The target, an acetylxylan esterase from Planctomycetota: MLRSLALAIIGLSLFPTSQVAAEDIRIVPDVVYGHKFGLATTFDVFAPTEEANGAAVLFMVSGGWYSRWSPPEQLQHRMKPLTDKGFTVFAVRHGSSPKFSISEAVADVRRSVRFIRLNAERFKIDPDRIGVFGMSAGGHLSLMLGTASDDGDPKAKDPVLKVSDRVQAVVAYVAPTDLRVAAKDAPDRLPAYERFPALDIDQKTAEPDSPLLHVTSDDAPTLLLAGAKDDLVPIFHSRNIQKAFEEAKVTSKLIEFPEAGHGFGGEDAQKATEAMVDWFVKHLAAE

The starting minibinder, 63 residues long: DEEVFYEFMGADFYFYFARKNGKIFAYVEYFHDGEYYDYVYEVEEENVEAFKKALEEFFEELR

The predicted pose of the binder on its target:
Amino acid sequence: MLRSLALAIIGLSLFPTSQVAAEDIRIVPDVVYGHKFGLATTFDVFAPTEEANGAAVLFMVSGGWYSRWSPPEQLQHRMKPLTDKGFTVFAVRHGSSPKFSISEAVADVRRSVRFIRLNAERFKIDPDRIGVFGMSAGGHLSLMLGTASDDGDPKAKDPVLKVSDRVQAVVAYVAPTDLRVAAKDAPDRLPAYERFPALDIDQKTAEPDSPLLHVTSDDAPTLLLAGAKDDLVPIFHSRNIQKAFEEAKVTSKLIEFPEAGHGFGGEDAQKATEAMVDWFVKHLAAE
Amino acid sequence: DEEVFYEFMGADFYFYFARKNGKIFAYVEYFHDGEYYDYVYEVEEENVEAFKKALEEFFEELR
Repeated sequence: MLRSLALAIIGLSLFPTSQVAAEDIRIVPDVVYGHKFGLATTFDVFAPTEEANGAAVLFMVSGGWYSRWSPPEQLQHRMKPLTDKGFTVFAVRHGSSPKFSISEAVADVRRSVRFIRLNAERFKIDPDRIGVFGMSAGGHLSLMLGTASDDGDPKAKDPVLKVSDRVQAVVAYVAPTDLRVAAKDAPDRLPAYERFPALDIDQKTAEPDSPLLHVTSDDAPTLLLAGAKDDLVPIFHSRNIQKAFEEAKVTSKLIEFPEAGHGFGGEDAQKATEAMVDWFVKHLAAE
Repeated sequence: DEEVFYEFMGADFYFYFARKNGKIFAYVEYFHDGEYYDYVYEVEEENVEAFKKALEEFFEELR
């Protein structure tokens, strides 16, 4: 019924021009950064055609740890607030639920950072000015990169694995930070989590993939954006990791949106985007 | 010449309303059960709030 409402209006519309954004943004689709089980893991690149600032921002394409392809022309308007500031944006896909686990998604996004850093000359970016952001599961993946990165393995056969996956700024929207509360053996597990195959885990398995448990003083500067009315990823996730960042003396900020749930509309969406852009400008562009 | 005047950002869905040449368009994208959907609707001004509400309810149901 509700899908029929959206379909009933389809015949009235023309798609407004996306070609305007293409003139000031260069899109390089489907860059392969890894392989698994005969499949390629890919990202799309959104580069400003002029006035690039040399910094990179990775967008973690994830929700419920599903990672999906979408037409990059549709995504470019969402990247425009960052590309207008001269950032080169990378929309990163990972091995998707239900075929791949959360820890396998984490490994994929770690590899994407190493790959971008290794190929910094190719992408015309500074390998020491890399930020990440995402929403929900994408926020979780961004926080894993901010709290649990490493310097790479100099003895690895794969050149990508020799390179650090450290990031220099994180913005996380409505992110789960303690996956132990979502595990199937968690005492107050929300019934909604049964619908997410990726959360078919126990608390022990959740520990390595819970950013809250990996906060250390050398973690990346982190902005947290959370809805106070979020009943899917309750705001305690953001509050708890903010407290951990403060105790560890990590540069961090939590912005709570009193009327927002698991998403931001209207003025809240605008304020969240502005806060994100300001965070990346402050920590990546101000050298 | 396109002026965005409302945006909703969700993890699995995203929509915005823009004004162009005196007309209003709603751009809607979401994914469900592994499939990607995007639509563009021309919306009469008197229907903008009702359509916005219908989209928000539709996406709550998908959750």

The target's site combines loops (around Gly63, Arg68, Ser136, Phe196, Leu232 and His262 to Gly266) with helical residues such as Gln74, His77 and Arg78. The binder's first strand lies along target Gly263 to Gly266, held by backbone hydrogen bonds. Structures and outcomes here are computed, so every statement about binding is a prediction, not a measurement.

## Variant 1

Q: What does p.Phe8Tyr + p.Tyr16Lys, in the binder's first two strands, do to the starting design?

A: Computed binding holds steady, and the start remains the current lead. Binder Tyr8 covers target Gly263, Phe264 and Gly265 as phenylalanine does, while Lys16 takes over the packing against target His77. Preserving these contacts may explain the tie.

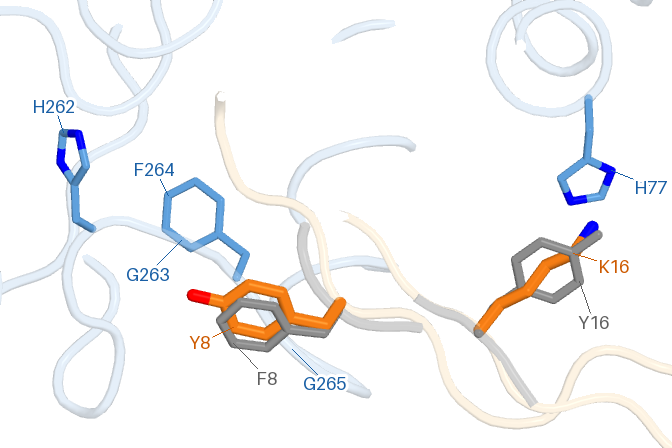
p.Phe8Tyr + p.Tyr16Lys near target His77 and His262 to Gly265, with old side chains gray, new ones orange and target residues blue. Here and below, any dashes link polar atoms that lie close in one sampled model; a bond that most other predictions lack is treated as absent in the text.

## Variant 2

Q: What follows from p.Phe59Tyr in the binder's helix?

A: Predicted affinity increases, making this the current lead. Phe59 has no lasting target contact, whereas Tyr59 packs against target His262 and hydrogen-bonds to its backbone. The added hydroxyl probably anchors the ring. Binder Arg63 also settles against target Leu232 and His262.

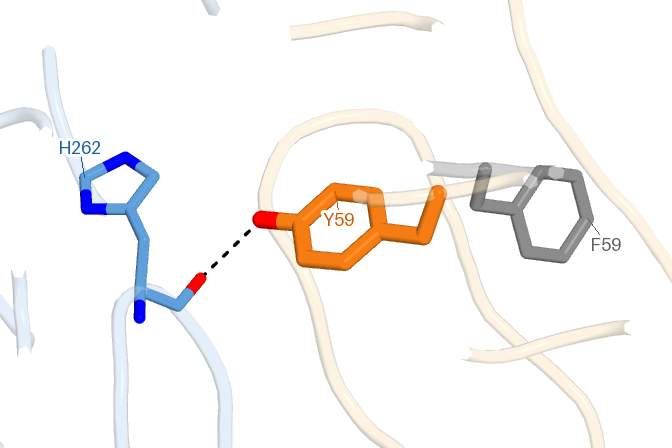
p.Phe59Tyr beside target His262.

## Variant 3

Q: How does p.Phe8Tyr + p.Tyr41Met, in the first and fourth strands, compare with the current lead?

A: It is less likely to bind, by the model, and is dropped. Binder position 8 keeps its contacts, while position 41 moves from target Leu12 to Ile9 and Ile10. Binder Tyr59 loses its hold on target His262, a plausible cost that cannot be assigned to either edit.

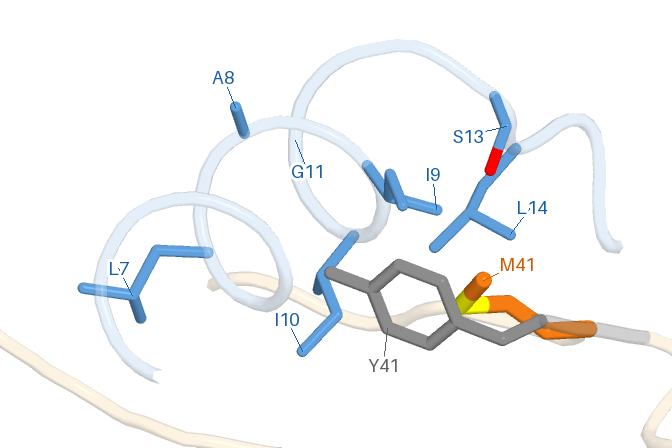
p.Tyr41Met near target Ile9 and Ile10.

## Variant 4

Q: What is the effect of a larger ring in the helix, p.Phe58Trp?

A: Predicted affinity is essentially unchanged, so the current lead stays. Binder Phe58 has no regular partner on the target, and tryptophan only grazes target Ser4 and Leu5, apparently too lightly to matter.

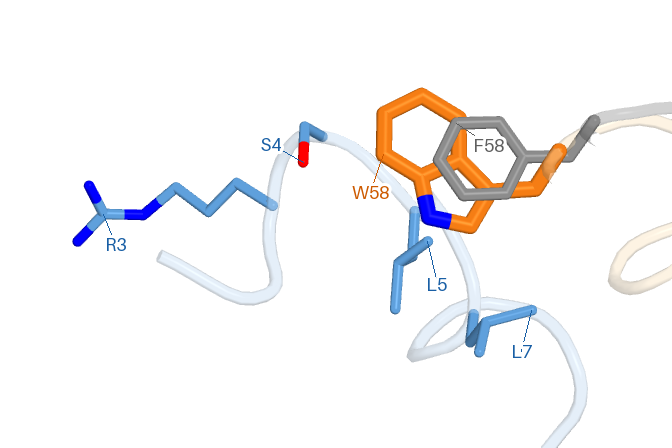
p.Phe58Trp near target Ser4 and Leu5.

## Variant 5

Q: How does the helix respond to p.Phe58Gly + p.Tyr59Met?

A: Computed binding goes down, and neither edit is kept. Binder Met59 gives up both the hydrogen bond and the packing with target His262. Gly58 merely brushes target Leu2, and glycine's flexibility may also weaken the helix.

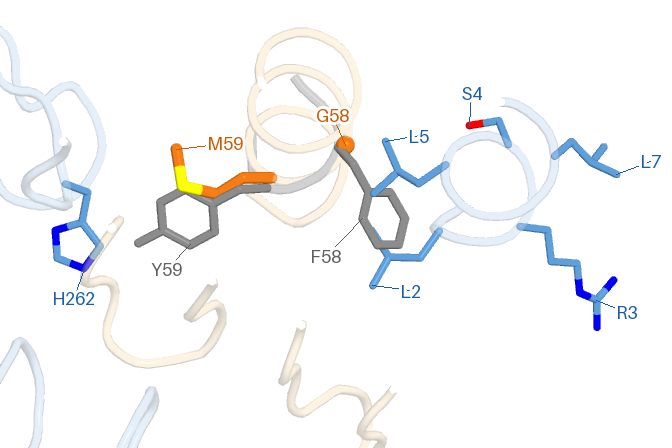
p.Phe58Gly + p.Tyr59Met with target Leu2 and His262.

## Variant 6

Q: What about p.Tyr59Phe + p.Glu61Arg in the same helix?

A: Predicted affinity decreases, leaving the current lead in place. Without the hydroxyl, the binder's ring again disengages from target His262, while Arg61 hardly reaches target Met1. This mirrors variant 2 and points to position 59, though the charge reversal may contribute.

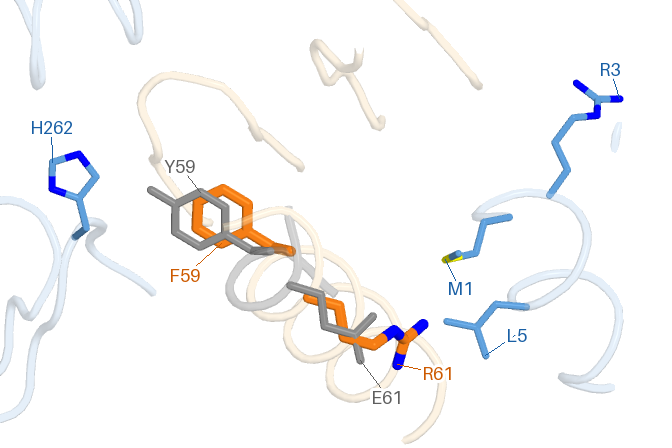
p.Tyr59Phe + p.Glu61Arg with target His262 and Met1.

## Variant 7

Q: What happens with p.Tyr14Pro in the second strand?

A: Computed binding falls steeply, and the edit is discarded. Binder Tyr14 rests against target Arg78, which proline scarcely reaches. The binder shifts, and its Tyr59 stops packing against target His262. Proline removes a ring and a backbone NH, so it probably harms both interface and sheet.

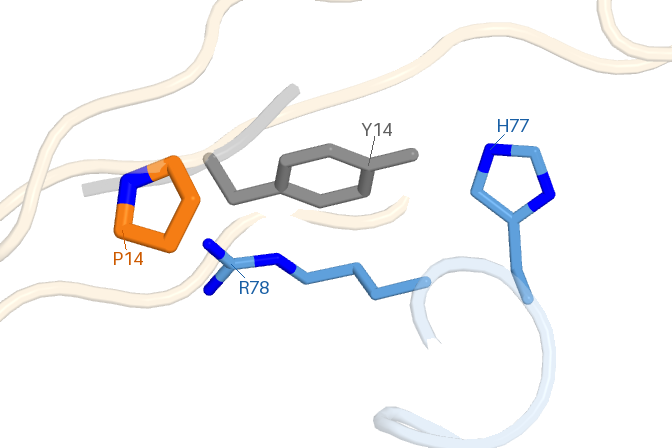
p.Tyr14Pro beside target His77 and Arg78.

## Variant 8

Q: How does p.Glu7Pro + p.Glu44Pro, in the first strand and a loop, fare?

A: The model finds it far less likely to bind, so both edits are dropped. Binder Pro7 retains the backbone hydrogen bond with target Gly266 and adds packing against Ala269 and Gln270, but binder Tyr6 leaves target Gly265 and Gly266. Position 44 stays off the interface. Backbone strain from either proline could be responsible.

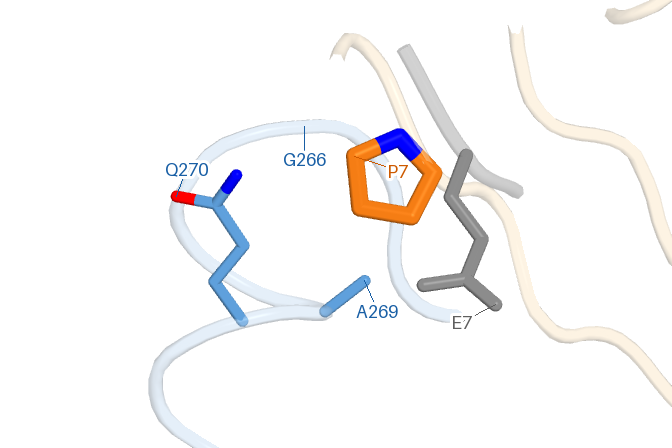
p.Glu7Pro near target Gly266, Ala269 and Gln270.

## Variant 9

Q: What comes of p.Tyr14Met + p.Arg63Lys, the latter at the binder's C-terminus?

A: Predicted affinity decreases, and the current lead stands. Binder Met14 still meets target Arg78. Lys63 keeps the salt bridge to target Asp231 but loses the backbone hydrogen bond to Arg195 and the packing against Leu232 and His262. Arginine's broad, flat tip may fit better, although the edits are not separated.

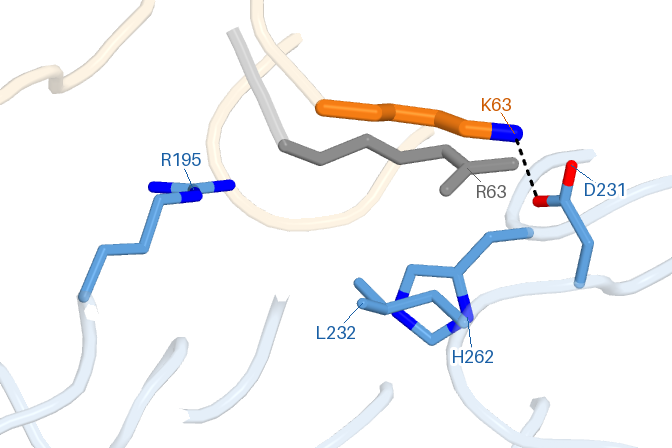
p.Arg63Lys among target Arg195, Asp231, Leu232 and His262.

## Variant 10

Q: What does p.Asp12Asn + p.Asp38Tyr, in a loop and the fourth strand, change?

A: Computed binding goes up, and both edits join the current lead. Binder Asn12 trades a salt bridge with target Arg68 for a hydrogen bond, and also hydrogen-bonds to the backbone of target Gly63. Binder Tyr38 packs against and hydrogen-bonds to target Gln74, which aspartate only skims. Either edit could supply the gain.

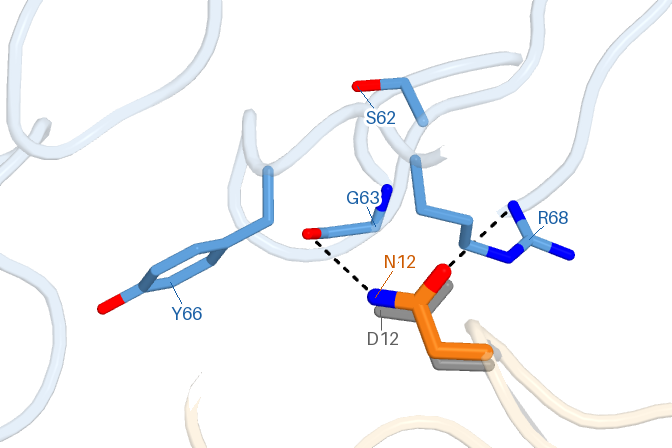
p.Asp12Asn near target Gly63 and Arg68.

## Variant 11

Q: What results from p.Gly10Pro + p.Phe25Trp, in the first and third strands?

A: Predicted affinity drops sharply, and the pair is rejected. The model cannot place the binder reliably, so there are no new contacts to read. Binder Gly10 lies close to target Met135, His262 and Gly263, where a rigid proline may not fit; Phe25 has no consistent target contact.

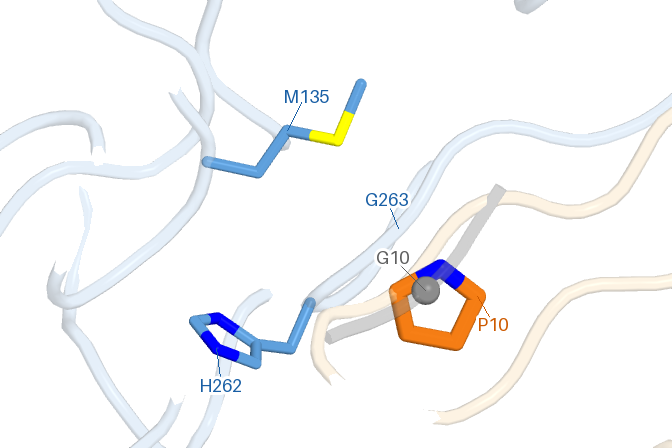
p.Gly10Pro with target Met135, His262 and Gly263.

## Variant 12

Q: How does p.Ala11Met + p.Phe25Trp, in a loop and the third strand, compare?

A: This variant is more likely to bind, by the model, and becomes the current lead. Where binder Ala11 makes only glancing contact, methionine packs against target Gly63, Ser136, Phe196, Leu232 and His262. Its long, flexible side chain seems to fill a pocket. Trp25 stays off the target, so Met11 is the likelier contributor, though untested alone. Tolerance of Trp25 here also casts suspicion on Pro10 in variant 11.

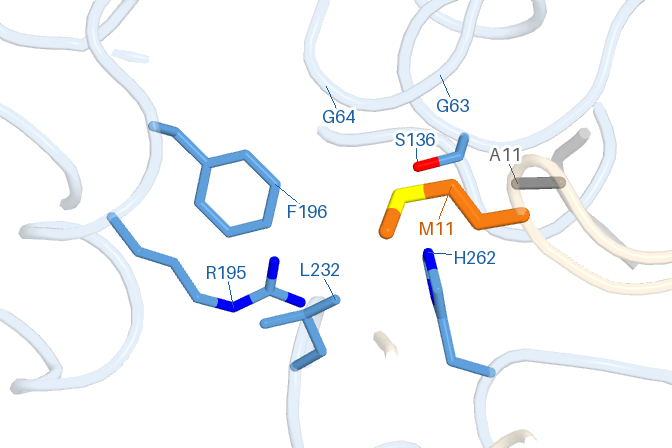
p.Ala11Met among target Gly63, Ser136, Phe196, Leu232 and His262.

## Variant 13

Q: What does p.Phe8Met do in the first strand?

A: Computed binding goes down heavily, so Phe8 stays. Methionine keeps target Gly265 but loses Gly263 and Phe264. The binder shifts, its Asn12 leaving target Gly63 and its Tyr59 no longer packing against His262. A flat ring probably suits this exposed, glycine-rich backbone, consistent with tyrosine's matching contacts in variants 1 and 3.

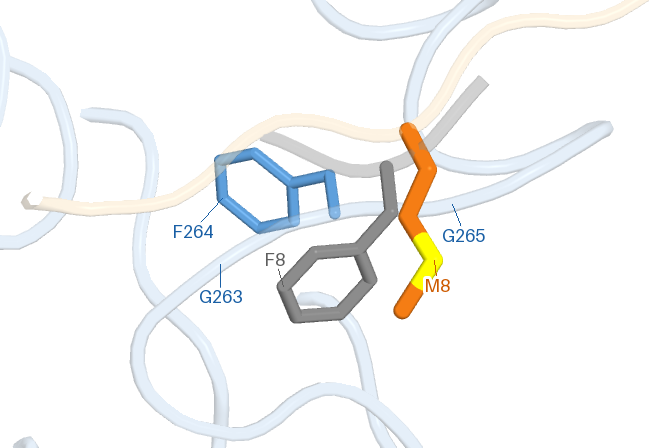
p.Phe8Met against target Gly263, Phe264 and Gly265.

## Variant 14

Q: What is the effect of p.Tyr41Gln in the fourth strand?

A: Predicted affinity stays about level, and the edit is not carried forward. Binder Tyr41 has no stable target contact in the current lead, and glutamine only brushes target Ile9. The position appears peripheral.

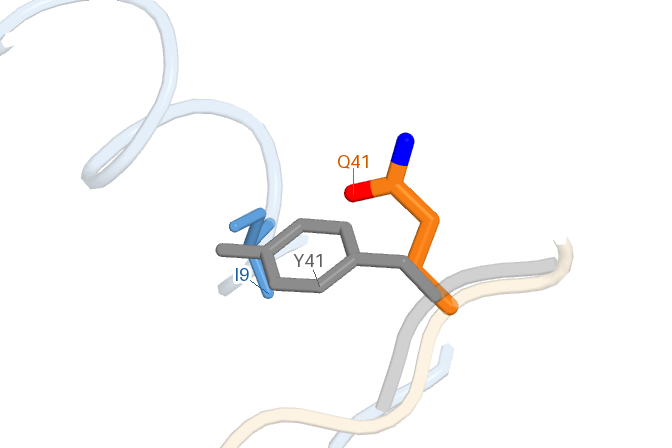
p.Tyr41Gln near target Ile9, with the old binder laid onto the new pose.

## Variant 15

Q: How does p.Phe51Leu + p.Tyr59Arg in the helix fare?

A: The model rates it much less likely to bind, and it is set aside. Binder Arg59 keeps the hydrogen bond to the backbone of target His262 but not the packing, while Leu51 picks up target Leu12. The binder shifts, pulling Met11 from target Leu232 and Asn12 from target Gly63. The hydrogen bond alone may be insufficient, or Leu51 may disturb the fold.

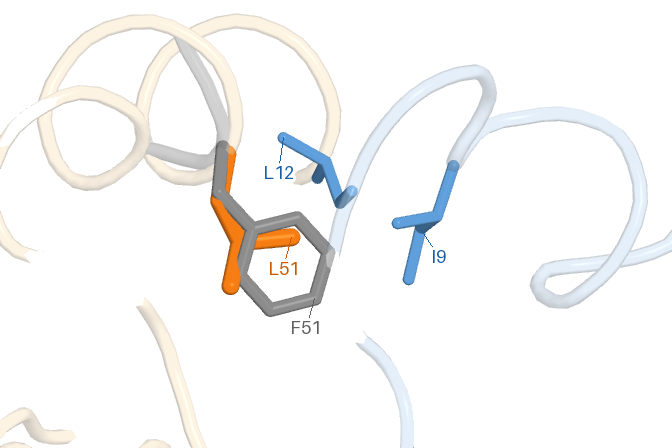
p.Phe51Leu near target Ile9 and Leu12, with the old binder laid onto the new pose.

## Variant 16

Q: What follows from p.Tyr59Asn in the helix?

A: Computed binding goes down, so Tyr59 is retained. Asparagine can hydrogen-bond but is probably too short, and it makes no lasting contact with target His262. Binder Asn12 also loses target Gly63.

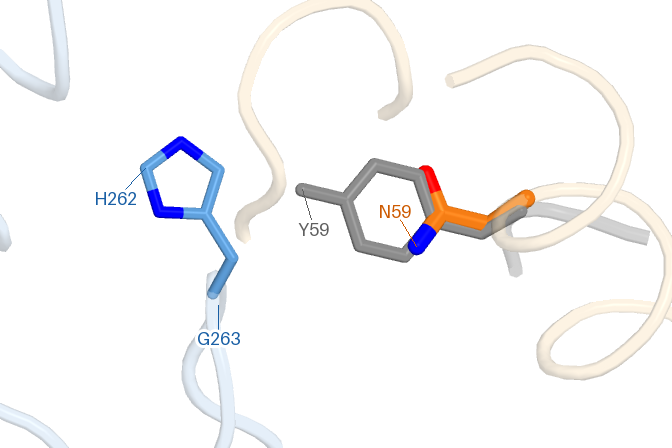
p.Tyr59Asn near target His262 and Gly263.

## The resulting design

Variant 12 is the best overall, with a confidently modelled interface and far higher predicted affinity than the start. It carries p.Ala11Met + p.Asp12Asn + p.Phe25Trp + p.Asp38Tyr + p.Phe59Tyr.

Its sequence: DEEVFYEFMGMNFYFYFARKNGKIWAYVEYFHDGEYYYYVYEVEEENVEAFKKALEEFYEELR

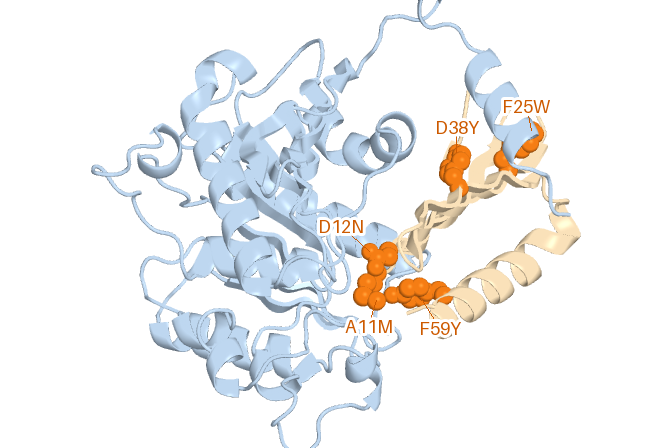
The final complex, with the target pale blue, the binder pale orange and side chains that differ from the start as orange spheres.

## What the target wants

The predictions favor a first strand that hydrogen-bonds through the backbone of binder residues 7 and 9 to target Gly266 and Phe264, with an aromatic ring at binder position 8. At binder position 59 they favor tyrosine, which both packs against and hydrogen-bonds to target His262.

Evidence from paired edits supports binder Met11 in the pocket by target Phe196 and Leu232, Asn12 at target Gly63 and Arg68, Tyr38 at target Gln74, and Arg63 at target Asp231 and Arg195. Binder Tyr14, against target His77 and Arg78, is also worth keeping.

The predictions disfavor proline in the binder's first two strands, methionine at position 8 and every tested replacement of Tyr59. Light contacts from binder positions 41 and 58 to the target's N-terminal stretch bring no computed gain.